The target was an ArsR-type helix-turn-helix protein, a member of a family of DNA-binding transcriptional regulators. Its binding site spanned a helical surface and the neighboring strands and loops.

Target sequence: MDVLTDMADDLKLLGDKTRLTILSLLKEREWCVCEFVDLFDISQPAVSQHLRKLKSKGIVKEQKKGQWVYYSLNIEDKPHIKAVLNLTPDSHTVLSFMNKVPTSVCCE

The starting design was a 71-residue minibinder: GRFVDIEGEEALLLTVKEFKKLADYIPDNYEVVLMRKKNHQDFGTMTIKEAKEFLKKYKFDLDEELYVYDN

Predicted structure:
């Protein structure tokens, strides 16, 4: 796959408000699926689907902790994504816009 | 089990018992994503070998239903 095709495919994934919000939140720390579900007005399978698309392209990585799954950024080799995320608001600003705080605890 | 559509994505709906039987016919290194049907808890990506170990470790009831996605 050539560089421009790979970059274009990555940017198409970032061109979704939910996925871009997820990535902006991940700038600060890893998150579990249930925490993201608390923030969005979409179903948990829909949130999970967004995360799987990002994982399949290697933009995020998952780590299992017990029965829970956490996601973190995997963009060290993706400067085009780093550049976009440098322009998005910080996670605290994103949460402020949403007027929400996750209430789920995934590490039970 | 049967195939179902979840948010435009195809998943296999089956019980833990059915999954264990099916897994005997799938290579151990094949990757799937497991999700609990009743609350949609996402267990993430794992190999068939890891899935069998996971279901045993956390003592899932044989009647528990799962959505299984192809990775």
């Amino acid at each position: 796959m050539d560089v421009l095709t790979d970059m274009a495919d990555d940017l198409k994934l970032l061109g979704d408000k939910t996925r871009l919000t997820i990535l902006s939140l991940l700038k600060e720390r890893e998150w579990c699926v249930c925490e993201f579900v608390d923030l969005f007005d979409i179903s948990q399978p829909a949130v999970s689907q967004h995360l799987r698309k990002l994982k399949s392209k290697g933009i995020v990585k998952e780590q299992k902790k017990g029965q829970w799954v956490y996601y973190s950024l995997n963009i060290e080799d993706k400067p085009h994504i780093k550049a976009v995320l440098n322009l998005t608001p910080d996670s605290h600003t994103v949460l402020s816009f949403m007027n929400k705080v996750p209430t789920s605890v995934c590490c039970e | 089990g049967r195939f179902v559509d979840i948010e435009g994505e195809e998943a296999l709906l089956l019980t833990v018992k059915e999954f264990k039987k099916l897994a005997d016919y799938i290579p151990d290194n094949y990757e799937v994503v497991l999700m609990r049907k009743k609350n949609h808890q996402d267990f993430g990506t794992m190999t068939i070998k890891e899935a069998k170990e996971f279901l045993k470790k956390y003592k899932f009831d044989l009647d528990e239903e799962l959505y299984v996605y192809d990775n």

On the target, the site ran from S43, Q44 and P45 along a helix through S48, Q49 and R52, and continued over the strand carrying E62 and K64 to the loop at G66 and Q67. All structures and binding effects described here were computed, and none was measured.

The first variant combined H40W and M46Q. The binder's H40, in a loop, lay against target Q44 and P45 and made a backbone hydrogen bond to Q44, while M46, on strand 4, rested on target K64. The pair was predicted to strengthen binding and became the working design. W40 and Q46 kept the contacts of the residues they replaced. The larger indole may have covered Q44 and P45 more fully, but neither change could be credited separately.

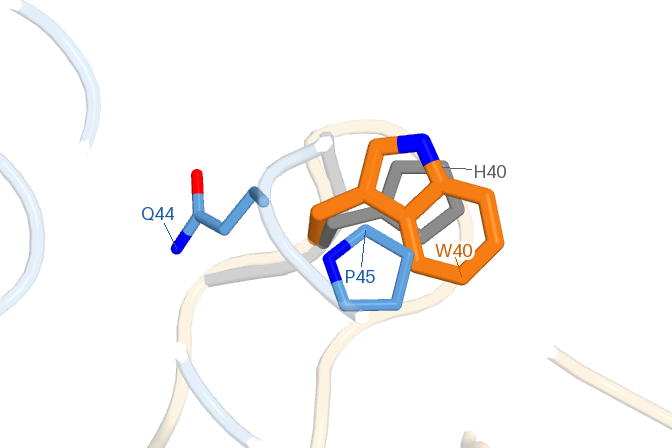
H40W beside target Q44 and P45, with the old side chain in gray, the new one in orange and target residues in blue. Here and below, any dashes link polar atoms that lie close in one sampled model; the description keeps to bonds found in a majority of the models.

Next came D42Q and T45R. The binder's loop residue D42 touched target V33 and hydrogen-bonded to target S48. T45, on strand 4, hydrogen-bonded to target K55 and E62, and through its backbone to E62 and K64. The calculation strongly disfavored this variant. It gave no reliable binding arrangement, so new contacts could not be read. Both replacements were longer and may not have fitted where short polar side chains had sat.

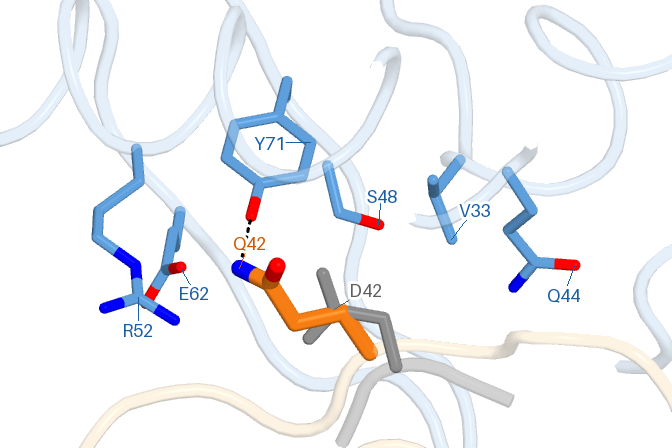
D42Q with target V33, Q44, S48, R52, E62 and Y71.

D42H was paired with N71E, altering the same aspartate beside target V33 and S48 along with the binder's C-terminal residue, which only grazed target K55. The variant was expected to reduce affinity sharply. H42 still lay against V33 and S48 but made no hydrogen bond, and E71 merely brushed target R52 and S56. The bonds from W40 to target Q44 and from T45 to target K55 also disappeared, suggesting a disturbance that spread beyond the changed residues.

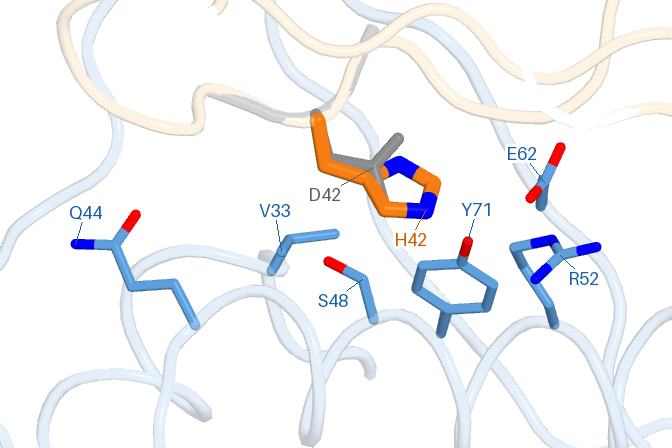
D42H among target V33, Q44, S48, R52, E62 and Y71.

Another variant carried E9D and F54H. On the binder's strand 2, E9 formed a salt bridge with target R52 and a hydrogen bond to Q49, while F54, on helix 2, leaned on target Q67. The pair underperformed badly in silico. D9 retained the salt bridge but touched Q49 without bonding to it, and H54 stayed against Q67. The shorter acid, the more polar ring or both could have been responsible.

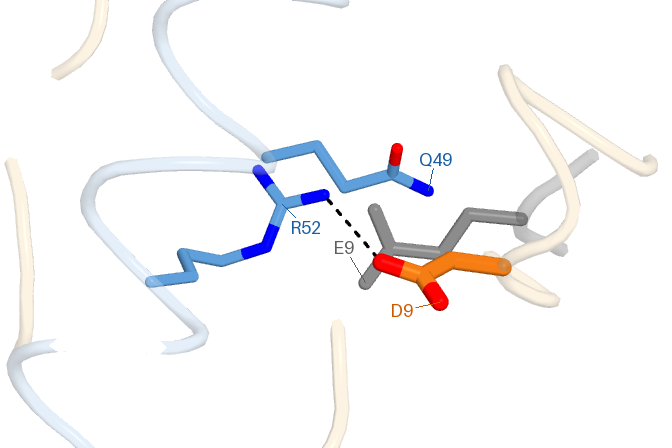
E9D facing target Q49 and R52.

E9D was then combined with V33A, which trimmed a valine on the binder's strand 3 that, like E9, contacted target R52. This was predicted to be neutral, and the working design stayed as it was. D9 kept only its salt bridge and A33 still reached R52, while the contacts of T45 with target K55 and Q46 with target K64 were lost. The comparison cast suspicion on F54H in the preceding variant, although V33A might have offset a cost of E9D here.

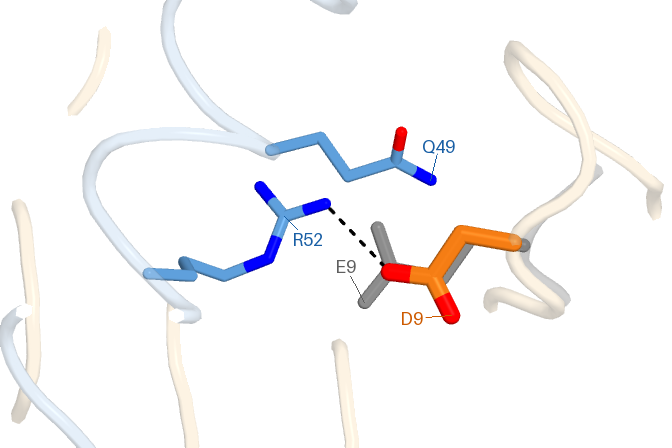
E9D alongside target Q49 and R52.

E9W and R36K replaced the glutamate that engaged target Q49 and R52 and a strand 3 arginine that hydrogen-bonded to target Q67. Together they were predicted to weaken binding. W9 lay against Q49 with neither the hydrogen bond nor the salt bridge, and K36 found no lasting partner. The binder's E7 also lost its contact with target A46 and its backbone bond to Q49. Added aromatic surface apparently did not repay the missing polar interactions.

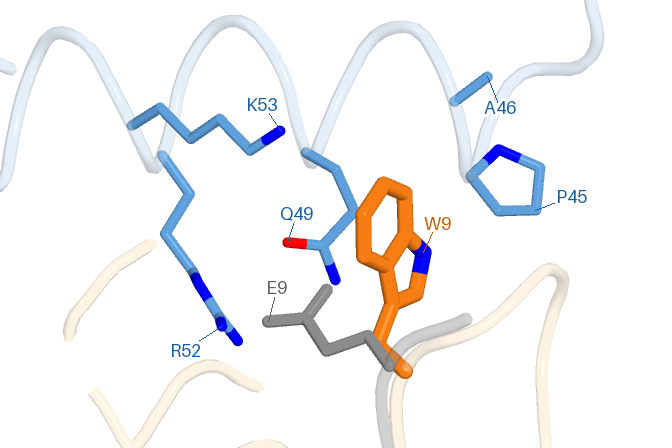
E9W with target P45, A46, Q49, R52 and K53.

G44N arrived with F54L. The binder's G44, on strand 4, made glancing contact with target E62 and V69, and F54 sat against target Q67. The variant was predicted to be strongly deleterious, and the binder could not be placed with confidence. Because G44 adjoined the backbone bonds made by T45, there may have been little room for a side chain, though removal of the aromatic ring was also a plausible cause.

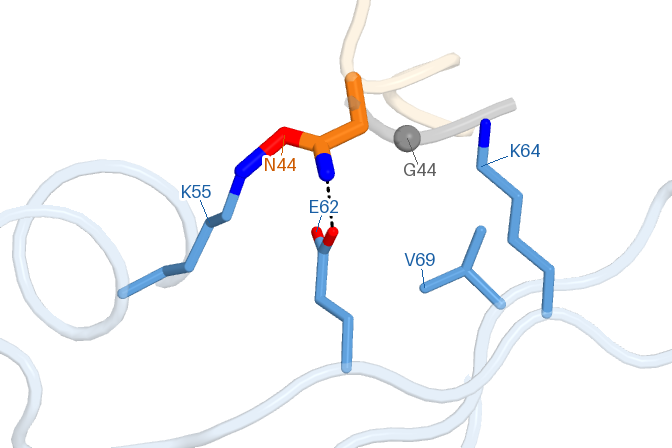
G44N near target K55, E62, K64 and V69.

R36T and F54Y both changed partners of target Q67, which the arginine had hydrogen-bonded and the phenylalanine had covered. The pair was strongly disfavored by the calculation. T36 had no persistent target contact, whereas Y54 preserved the packing and added a hydrogen bond to the Q67 backbone. These contacts did not readily explain so large a penalty, but they showed that a new hydrogen bond was no guarantee of a better prediction.

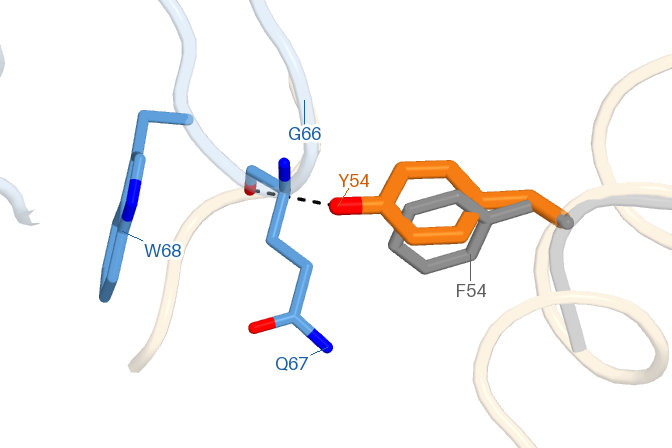
F54Y beside target G66, Q67 and W68.

The next changes were E7L and E9F. From a binder loop, E7 hydrogen-bonded to target S43, lay over P45 and A46, and made a backbone bond to Q49, while E9 engaged target Q49 and R52. A large reduction in affinity was expected, and no dependable complex emerged. Hydrophobic side chains could replace neither the bond to serine nor the charge pairing with arginine, which probably made them a poor match for this polar surface.

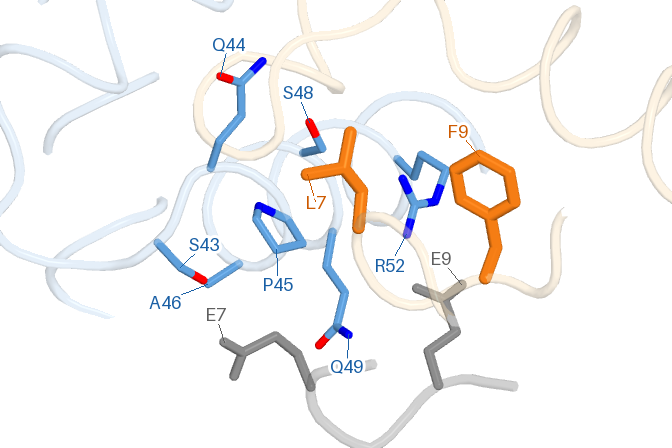
E7L and E9F laid onto the earlier design's pose, with target S43, Q44, P45, A46, S48, Q49 and R52.

E7D shortened the glutamate that spanned target S43, P45, A46 and Q49, and Y58R replaced a helix 2 tyrosine resting on target G66 and Q67. This variant underperformed the working design by a wide margin in silico. D7 only skimmed its former partners, and R58 touched Q67 but not G66, although the binder's E9 gained packing against Q49. Position 7 may have needed reach as well as charge, and a flat ring may have suited the target loop better than arginine.

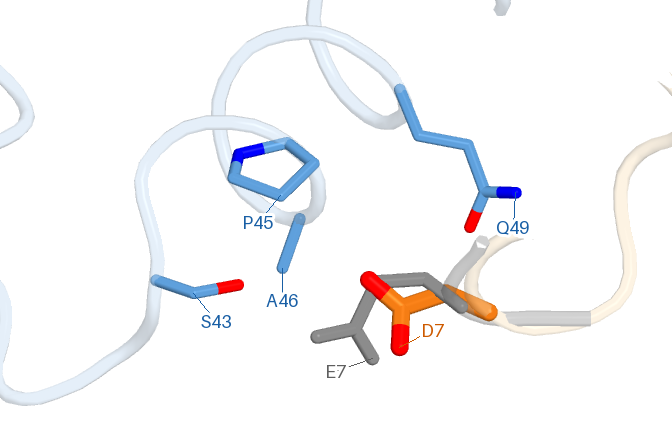
E7D with target S43, P45, A46 and Q49.

I6V and F54D changed a strand 1 isoleucine that touched target P45 and the phenylalanine on target Q67. Binding was predicted to weaken greatly. V6 still met P45, but D54 left Q67 for a salt bridge with target K64. The binder's Q41 and Y58 gained hydrogen bonds to Q67, while E9 lost its bond to target Q49, and K64 lost both its backbone bond with T45 and its contact with Q46. The new charge pair may have come at the price of shifting the interface.

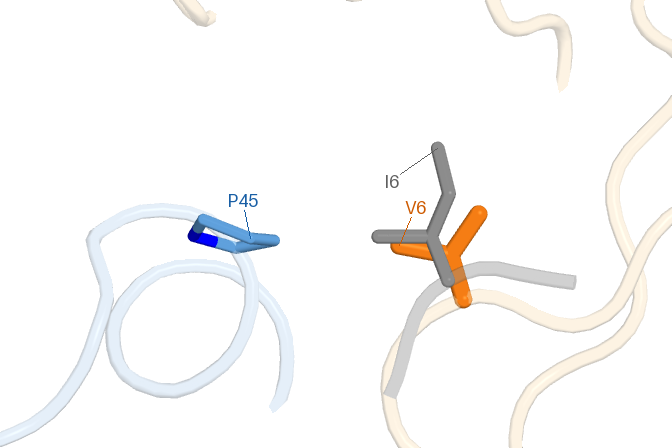
I6V next to target P45.

V33A was tried with E50D. The binder's V33 rested on target R52, and E50, on helix 2, had only a marginal contact with target K64. The pair was expected to enhance affinity and was carried into the working design. A33 remained against R52, D50 had no stable target contact, and E9 gained packing on target Q49. The contacts of T45 with target K55 and Q46 with target K64 fell away. Alanine may have let the neighborhood settle closer, but neither change was tested alone, and the contacts left the cause uncertain.

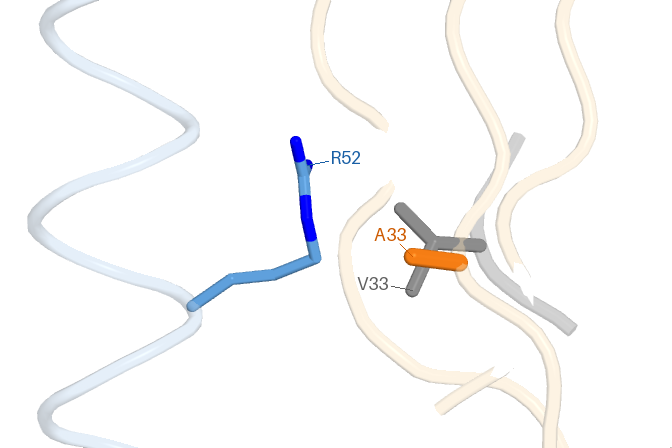
The binder's V33A beside target R52.

On this background, E9Q and R36H were introduced. E9 now both packed against and hydrogen-bonded to target Q49 while pairing with R52, and R36 only brushed target Q67. The variant was disfavored by the calculation. Q9 made a hydrogen bond to R52 in place of the salt bridge and no longer engaged Q49, and H36 made no sustained contact. Since glutamine has about the same reach as glutamate, the missing charge was a likely contributor.

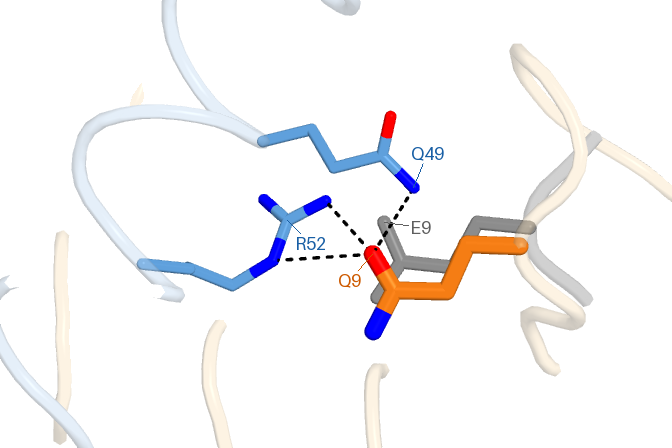
E9Q with target Q49 and R52.

G44Y and T45V altered adjacent residues of binder strand 4. G44 lightly touched target E62, K64, V69 and Y71, and T45 bonded to E62 in addition to its backbone bonds with E62 and K64. The changes were predicted to be severely deleterious, leaving no trustworthy model of the complex. Tyrosine may have crowded the strands, and valine, though shaped like threonine, lacked a hydroxyl to offer E62.

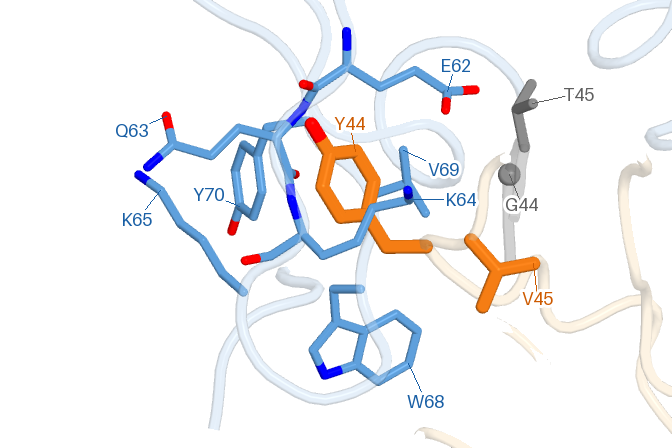
G44Y and T45V laid onto the earlier design's pose, with target E62, Q63, K64, K65, W68, V69 and Y70.

A33Q and T45N replaced the alanine against target R52 and the threonine bonded to target E62 and K64. They were expected to reduce affinity substantially. Q33 added a hydrogen bond to R52, N45 kept the backbone bonds and touched target K55, and the binder's Q46 regained K64. The side-chain bond to E62 was gone, however. That loss, or threonine's greater preference for strands, may have outweighed the gains, though Q33 could have carried its own cost.

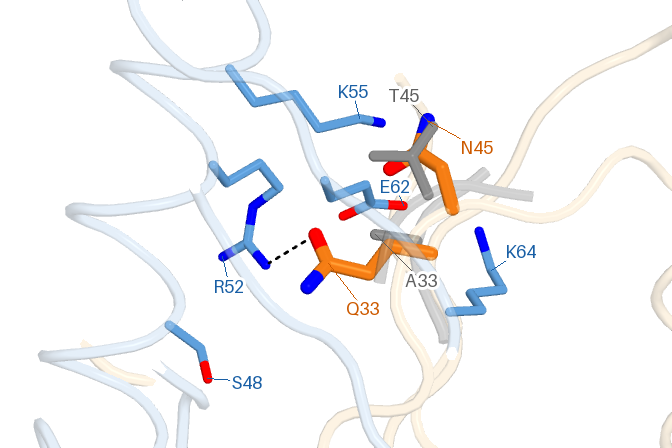
T45N and A33Q with target S48, R52, K55, E62 and K64.

M35Q was combined with Q41E. M35, on binder strand 3, lay against target P45, while the loop residue Q41 rested on target W68 and hydrogen-bonded to the backbone of Q67. The variant fell far short of the working design in silico, and its placement on the target was uncertain. Glutamine would have made the proline's surroundings more polar, and glutamate could not donate a hydrogen bond as the amide could, so either might have contributed.

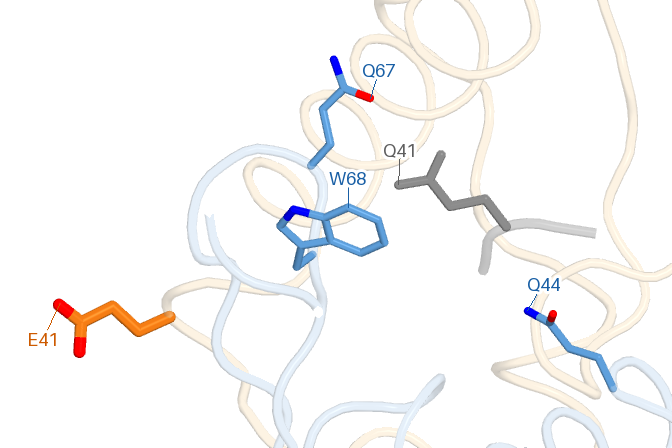
Q41E laid onto the earlier design's pose, with target Q44, Q67 and W68.

E7Q and W40T changed binder loop residues that both touched target P45. E7 also bonded to target S43 and Q49, and W40 lay on target Q44 with a backbone bond to it. The pair was predicted to weaken binding greatly, and no convincing arrangement was found. Threonine would have covered much less surface than tryptophan, and neutralizing E7 may have loosened its hold at the start of the target helix.

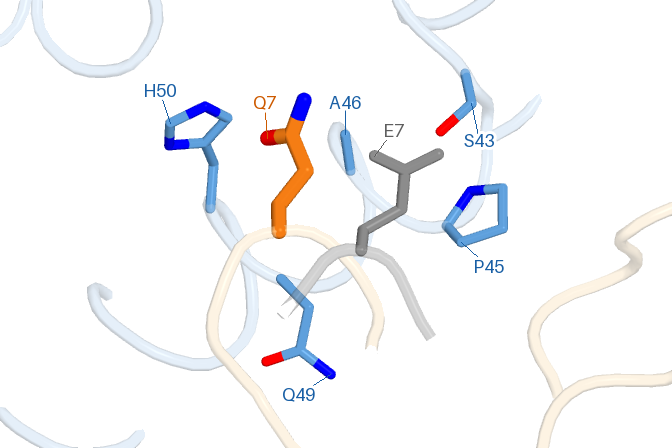
E7Q laid onto the earlier design's pose, with target S43, P45, A46, Q49 and H50.

The best design overall carried V33A, H40W, M46Q and E50D. It was predicted to bind far better than the starting design, and its interface was modelled with confidence.

Final sequence: GRFVDIEGEEALLLTVKEFKKLADYIPDNYEVALMRKKNWQDFGTQTIKDAKEFLKKYKFDLDEELYVYDN

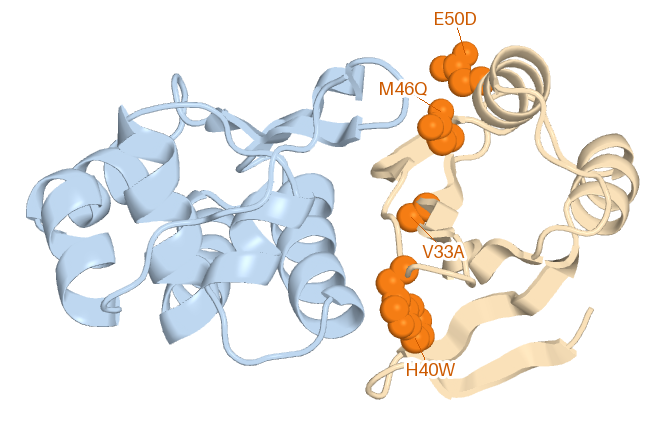
The whole final complex, with the target in pale blue, the binder in pale orange and side chains that differ from the start as orange spheres.

Because every variant paired its changes, the preferences at single positions remained inferences. Along the target helix, the predictions favored a binder that surrounded P45 with the nonpolar surfaces of I6, M35 and W40. They also favored acids with the appropriate reach: E7 for target S43, E9 for target Q49 and R52, and the shorter D42 for target S48. The binder's small A33 and aromatic Y69 supplied the packing against R52.

Across the target's strands and loop, the predictions favored glycine at binder position 44 and threonine at 45, whose backbone bonded to target E62 and K64 and whose hydroxyl served E62. They favored the amide of Q41 beside target Q67 and W68, and the rings of F54 and Y58 against the loop containing Q67. They argued against variants that put hydrophobic residues in place of the glutamates, enlarged positions 42 or 44, or replaced T45 or F54, even when the replacement offered a new hydrogen bond or salt bridge.